# Shaping a Helical Minibinder Against ACR

The starting design was a 66-residue minibinder whose two helices, joined by a short loop, lay against ACR from Rhodobacterales.

Target sequence: MTRTALFSFLTTIATATAAFSACSETHVDLKGDWGQARFMVEVADDPAERSQGLMNRENMARSAGMLFVYEFPQRVAFWMRNTLIPLDMIFLDDTGTVQRVHENAIPLDETAIPGGDNIQYVLEINAGLAALYGIDEGTVLRHPSIGENAVWGCKDEN

Starting binder: MKEELEAALDKAYDEMQKDLAKGYEEMLALIAEEGADDEVHRAVQEANEEANRALYKAYKEIKKRL

Predicted structure:
Amino acid sequence: MTRTALFSFLTTIATATAAFSACSETHVDLKGDWGQARFMVEVADDPAERSQGLMNRENMARSAGMLFVYEFPQRVAFWMRNTLIPLDMIFLDDTGTVQRVHENAIPLDETAIPGGDNIQYVLEINAGLAALYGIDEGTVLRHPSIGENAVWGCKDEN
Amino acid sequence: MKEELEAALDKAYDEMQKDLAKGYEEMLALIAEEGADDEVHRAVQEANEEANRALYKAYKEIKKRL
Repeated sequence: MTRTALFSFLTTIATATAAFSACSETHVDLKGDWGQARFMVEVADDPAERSQGLMNRENMARSAGMLFVYEFPQRVAFWMRNTLIPLDMIFLDDTGTVQRVHENAIPLDETAIPGGDNIQYVLEINAGLAALYGIDEGTVLRHPSIGENAVWGCKDEN
Repeated sequence: MKEELEAALDKAYDEMQKDLAKGYEEMLALIAEEGADDEVHRAVQEANEEANRALYKAYKEIKKRL
């Protein structure tokens, strides 16, 4: 009984660990010369979800974020209309490589924030975390939504 | 020749994207200044997404035929 329960428990732990350390819809991993970080994300991948974003949210867990997914690379602009949470905005190209970081976006500020050219993904996280981790241009992101051009693929070992 | 045509197409697409983005940002500034409601803002954002999609589709179709 105990040996079978231990084996089943170890198998369950290994399976759960593999799920958390592998790609999944519910998190992104980022890595660079500064190290690695993980954020639990909601995915906004259609026009209505992208337009809503994090609007009207009063708070967000420190390790949470939102991943905006576009169908193709394009020039984007973001803003803080109806957005109450101070945010860092991280703009990524079709390879999942960070092209620009906009730190400390001001709540309720409707001034457009240019994301740049060839952007296909945007990660929004709580303000200050990009600086805290050292997330900068050249950081790479891993998530199932990043297509075959991913520089950090979901099948890559750490 | 094909490579030159593809480069010209890519450049034209990039310039059209910049023009679309400029117009979008100007429209956002205008409706914010006028205090437009959420429905107008959403409609402008969704129209911009549709315009980008239409432009991209045309670009890909032309490129496919080069």

Helix 1 rested on target R75, A77, W79 and E110. The loop and the start of helix 2 met target R81, and helix 2 continued past target S51, P47, R50 and F72. All structures and effects described here were computed by structure prediction, not measured. Each step altered the template, meaning the best design so far, and replacements always refer to binder residues.

## Contacts along both helices

The first step, A32N/R42S, changed an alanine against target E110 and an arginine that grazed target S51. It was expected to reduce affinity. N32 gained a hydrogen bond to the target E110 backbone and S42 still grazed the target, so the contacts did not explain the loss.

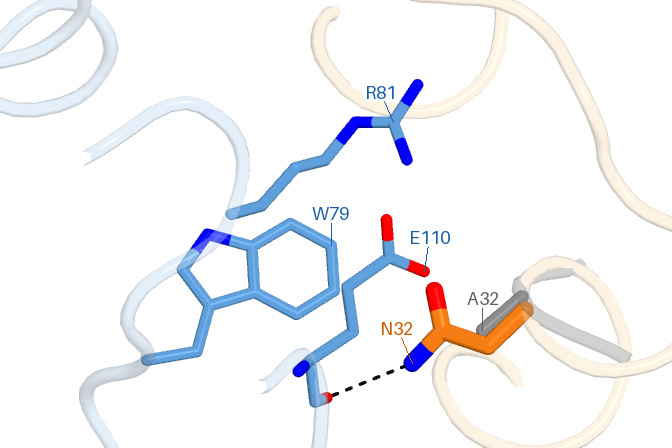
A32N with target W79, R81 and E110, showing the old side chain in gray, the new one in orange and target residues in blue. Each close-up shows one of several predicted models, with close polar atoms joined by dashes; the description keeps to bonds found in a majority of the models.

A32L/E46I/R53A/Y56N replaced that same alanine, a glutamate without steady contact, an arginine near target R50 and a tyrosine against target F72. Predicted affinity fell sharply. L32 and N56 kept their partners, while I46 and A53 only brushed the target. Losing the aromatic ring beside target F72 may have contributed.

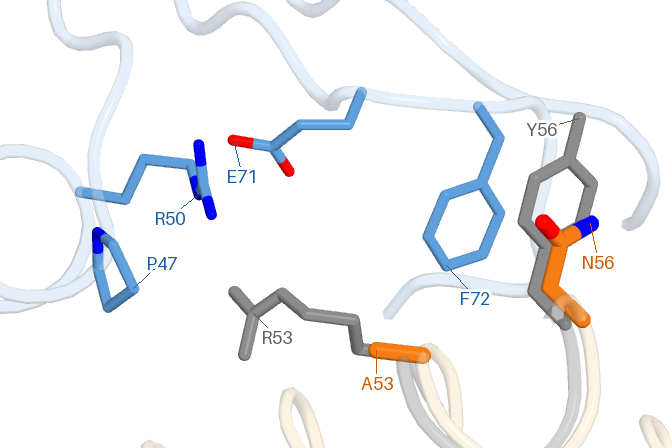
R53A and Y56N with target P47, R50, E71 and F72.

Y13F/K18Y/E49D/Y56L altered two marginal helix 1 contacts, Y56, and the glutamate that formed a salt bridge with target R50. A large drop in affinity was expected, and the binder could no longer be placed reliably. Aspartate keeps the charge but may be too short for the bridge, although any of the four replacements could have mattered.

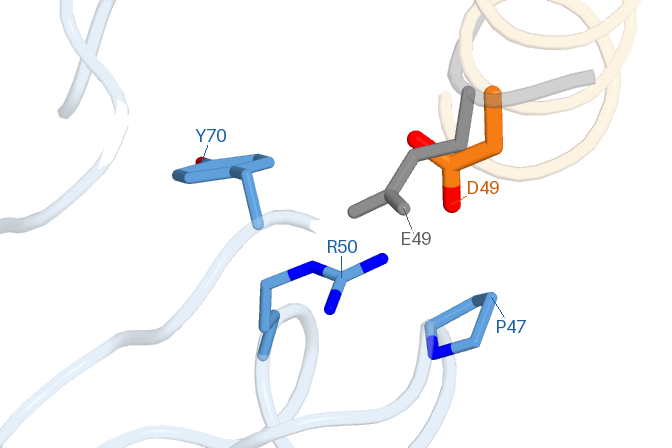
E49D laid onto the earlier design's pose, with target P47, R50 and Y70.

In H41Y/E49G, the same glutamate changed along with a histidine that lay against target W79 and hydrogen-bonded to target R81. The pair was expected to reduce affinity greatly and left the binding position uncertain. Glycine cannot form a salt bridge and tends to destabilize helices, while tyrosine may have crowded the site.

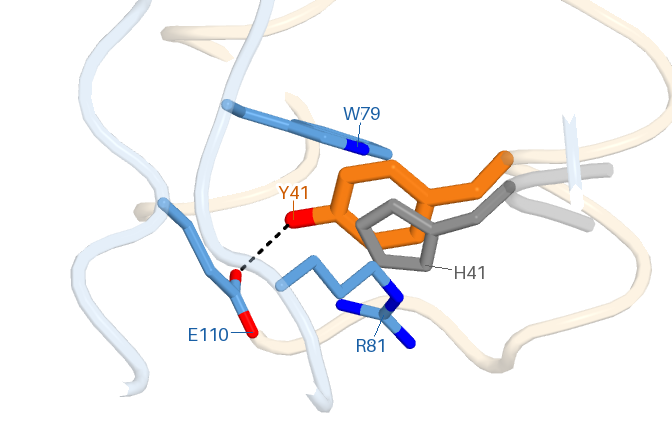
H41Y with target W79, R81 and E110.

K18W/D37Q/D38H/Q45I changed two glancing contacts, the aspartate bound to target R81 and N82, and the glutamine hydrogen-bonded to target S51. Modelled affinity was much lower. The binder adopted a different pose, with W18 against target A77, F78 and W79 and the other three without steady partners. Removing the polar anchors probably allowed the shift.

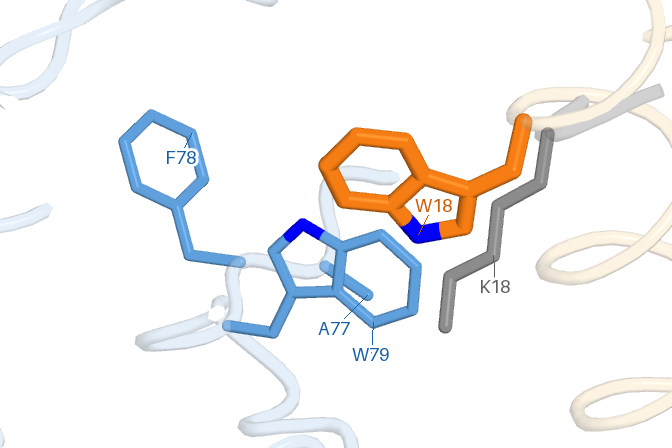
K18W with target A77, F78 and W79, the old binder laid onto the new pose.

Q17K/H41R replaced a glutamine that skimmed target P73, Q74 and R75, and the histidine beside target W79 and R81. This step was expected to reduce affinity severely, and no dependable pose emerged. Both replacements put positive charge near target arginines, making repulsion a plausible cause.

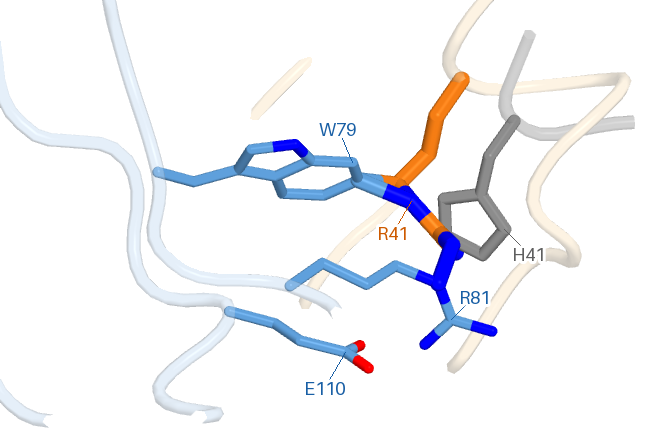
H41R with target W79, R81 and E110.

## The target strands and their surroundings

L28W/Y56W enlarged the residues lying on target W79 and F72. Expected affinity was essentially unchanged, so the starting design remained the template. W56 stayed on target F72, and W28 added contact with target R81 and a hydrogen bond to the target E110 backbone. Binder Y24 reached target W79 while binder H41 lost it, so gains and losses may have cancelled.

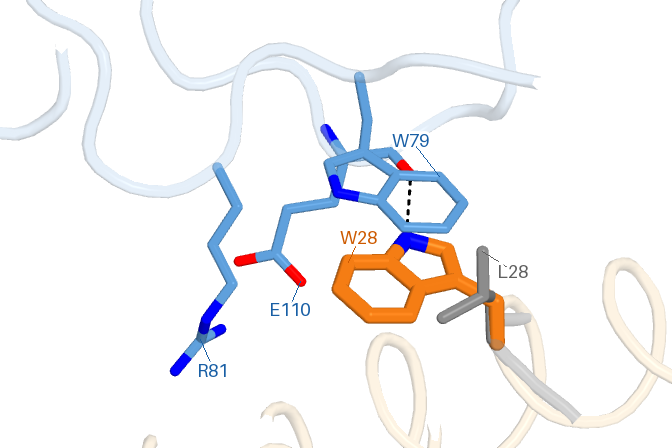
L28W with target W79, R81 and E110.

A21S/E25M/E33K/D37S changed residues against target R75 and A77, a glutamate without steady contact, and an aspartate that grazed target R81. The combination was expected to enhance affinity and became the template. M25 touched target A77, A112 and P114, while the other contacts stayed much the same. A flexible, nonpolar methionine probably suited this hydrophobic patch better than glutamate, although it was not tested alone.

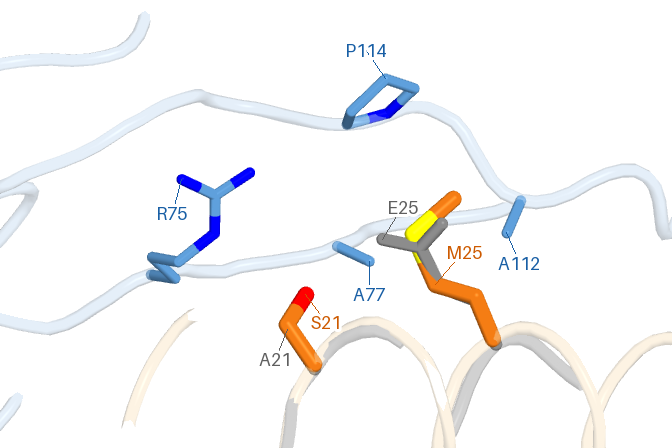
E25M and A21S with target R75, A77, A112 and P114.

Next, A8G/Q45H replaced an alanine with no steady partner and the glutamine bonded to target S51. Predicted affinity rose, and both replacements were carried forward. G8 stayed out of contact, whereas H45 lay against target P47, R50 and S51. The ring's broader contact may have outweighed the lost hydrogen bond.

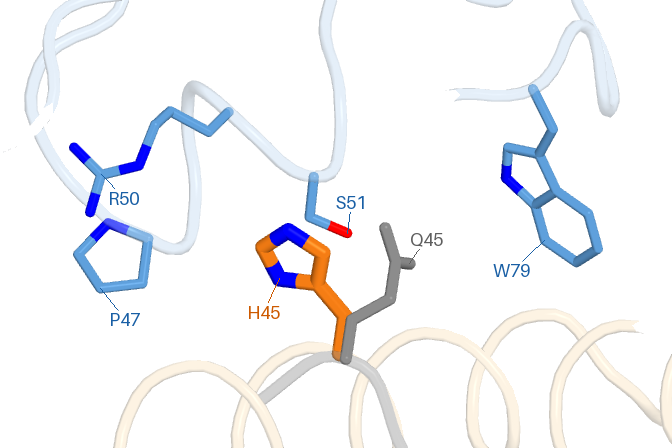
Q45H with target P47, R50, S51 and W79.

Y24M/M25Q altered a tyrosine that brushed target A77 and the methionine on the hydrophobic patch. It was expected to reduce affinity. M24 made no steady contact, Q25 retained only target A112, and binder H45 moved from its three partners to target W79. This was consistent with a preference for nonpolar character at position 25.

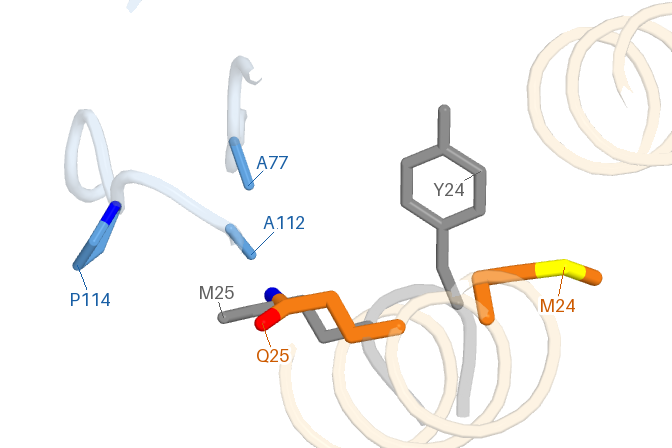
M25Q and Y24M with target A77, A112 and P114.

## Helix 2 and neighboring positions

E46Q/N52Q changed a glutamate lacking steady contact and an asparagine against target F72. Computed affinity declined. Q52 kept that partner and binder R53 gained a salt bridge to target E71, but binder K18 lost target R75 and binder H45 lost target P47. The longer side chain at 52 may have nudged the binder out of position.

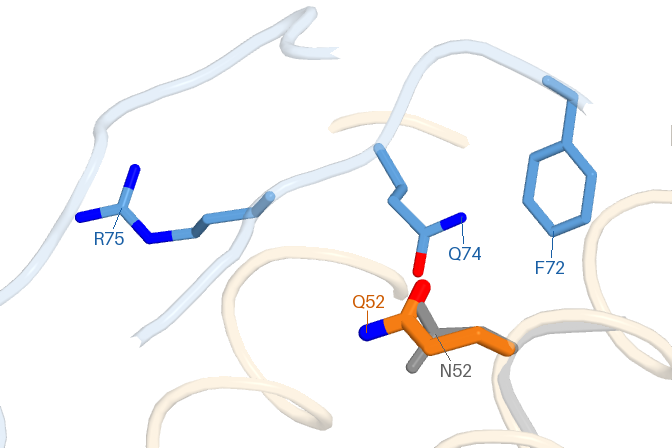
N52Q with target F72, Q74 and R75.

D38Y/Y56Q replaced the aspartate bound to target R81 and N82 and the tyrosine on target F72. The expected reduction in affinity was large, and the model found no reliable placement. Removing a salt bridge and an aromatic contact probably loosened both ends of the interface on helix 2.

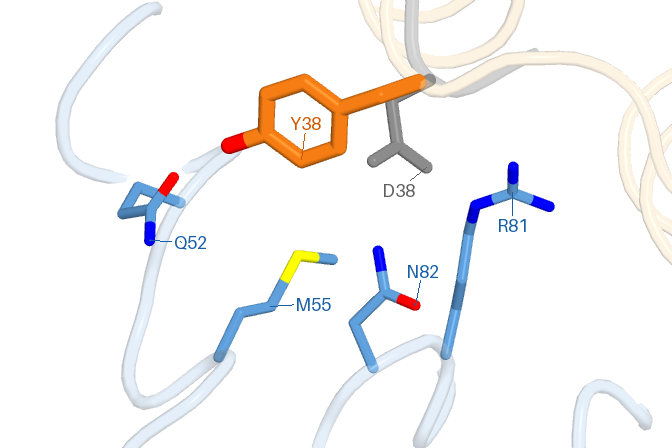
D38Y laid onto the earlier design's pose, with target Q52, M55, R81 and N82.

With L28I/E49I, isoleucines replaced the leucine on target W79 and the glutamate paired with target R50. Predicted affinity dropped steeply, and the pose again became uncertain. Isoleucine cannot balance an arginine's charge, and its branching near the backbone may also have fitted poorly at 28.

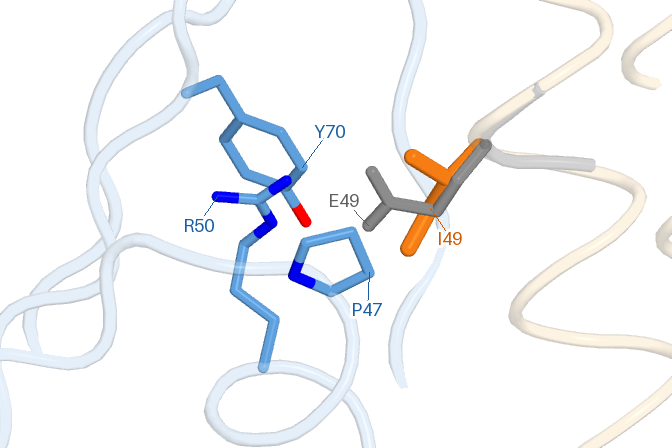
E49I laid onto the earlier design's pose, with target P47, R50 and Y70.

L28F/R42E revisited that leucine and the arginine that grazed target S51. It was expected to reduce affinity substantially. Both positions kept their contacts, binder Q17 gained a hydrogen bond to the target R75 backbone, and binder M25 lost target P114. These small shifts hardly explained the result. Because tryptophan had been tolerated at 28, the charge reversal at 42 was a reasonable suspect.

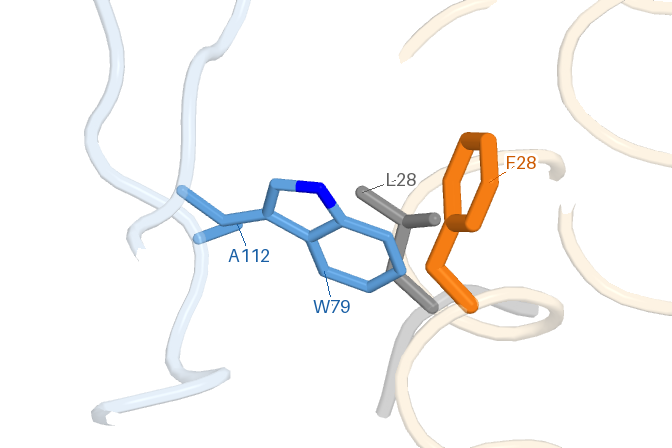
L28F with target W79 and A112.

Y13H/Q17L/A36D/E49M changed two light contacts near target P73, the alanine whose backbone bonded to target R81, and the glutamate paired with target R50. Much weaker affinity was predicted, with no trustworthy pose. Methionine offers length without charge, so the missing salt bridge was again a likely contributor.

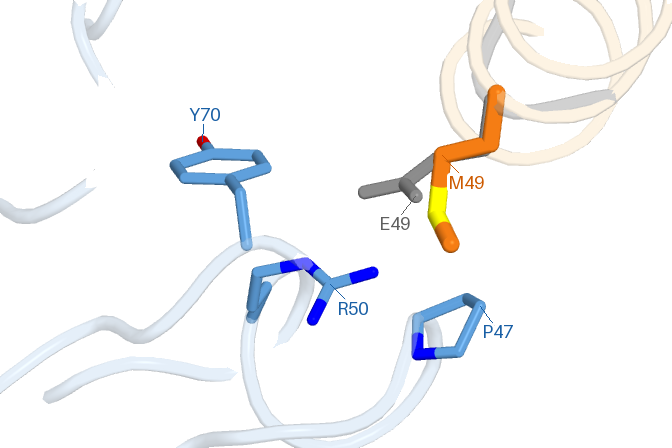
E49M laid onto the earlier design's pose, with target P47, R50 and Y70.

L20I/H41A replaced a leucine without steady contact and the histidine against target W79 and R81. The pair was expected to enhance affinity and entered the template. A41 retained both partners, binder Y24 settled on target A77, and the binder S37 backbone bonded to target R81. A smaller residue at 41 may have allowed closer approach, though a contribution from I20 could not be excluded.

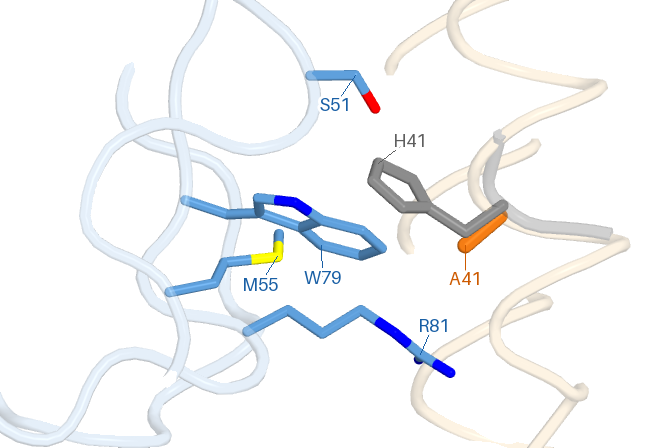
H41A with target S51, M55, W79 and R81.

## The margins near target R75 and P47

S21A/E46Q altered the serine against target R75 and a glutamate now skimming target P47. Predicted affinity held about level, and the template was retained. Both contacts persisted, suggesting that the serine hydroxyl mattered little and that N52Q had caused the earlier decline with E46Q.

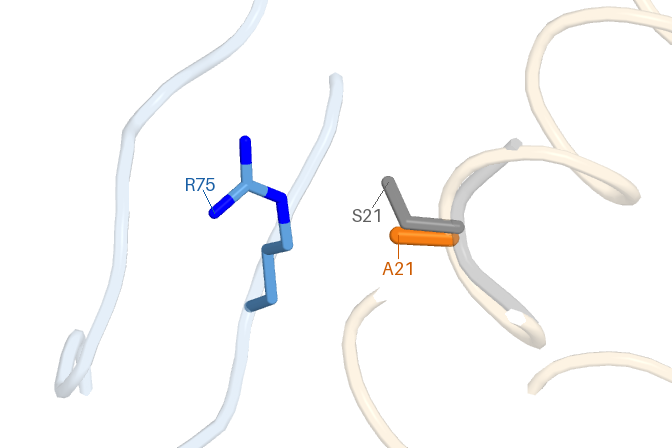
S21A with target R75.

E46S/R53Y changed the same glutamate and the arginine near target R50. No appreciable change in affinity was expected, and neither replacement was kept. S46 had no steady contact, while Y53 lay against target F72. Trading a like-charge neighbor for an aromatic contact brought no evident net benefit.

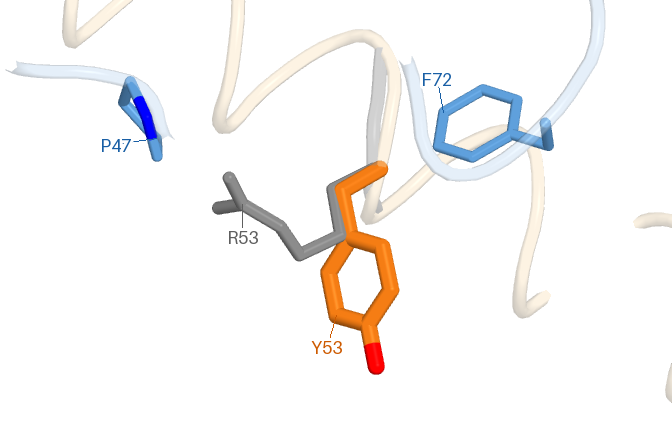
R53Y with target P47 and F72.

## What the target surface favors

The best design carried A8G/L20I/A21S/E25M/E33K/D37S/H41A/Q45H. It had a confidently modelled interface and was expected to have much higher affinity than the starting design.

Final binder: MKEELEAGLDKAYDEMQKDISKGYMEMLALIAKEGASDEVARAVHEANEEANRALYKAYKEIKKRL

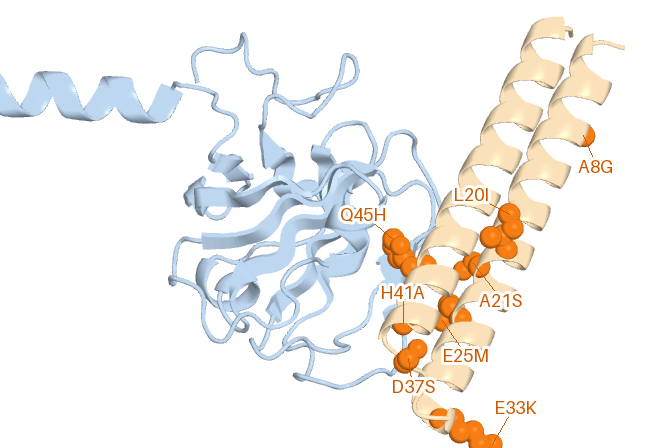
The final complex, with the target in pale blue, the binder in pale orange and side chains that differ from the start as orange spheres.

Since replacements always came in groups, preferences at single positions remain inferences. The predictions favored two acidic binder anchors: D38 facing target R81 and N82, and E49 facing target R50. Every variant lacking either lost or changed its pose. Backbone hydrogen bonds from binder residues 36 and 37 also held target R81.

Around those anchors, the predictions favored methionine at 25 for the patch around target A77 and A112, leucine or tryptophan at 28 for target W79, and a small residue at 41. Histidine suited position 45 beside target P47, R50 and S51, and an aromatic ring suited 56 beside target F72. Positions 21, 46 and 53 appeared more tolerant. The predictions argued against bulky or positive residues at 41, polar residues at 25 and, more tentatively, lengthening N52 or replacing A32 or R42.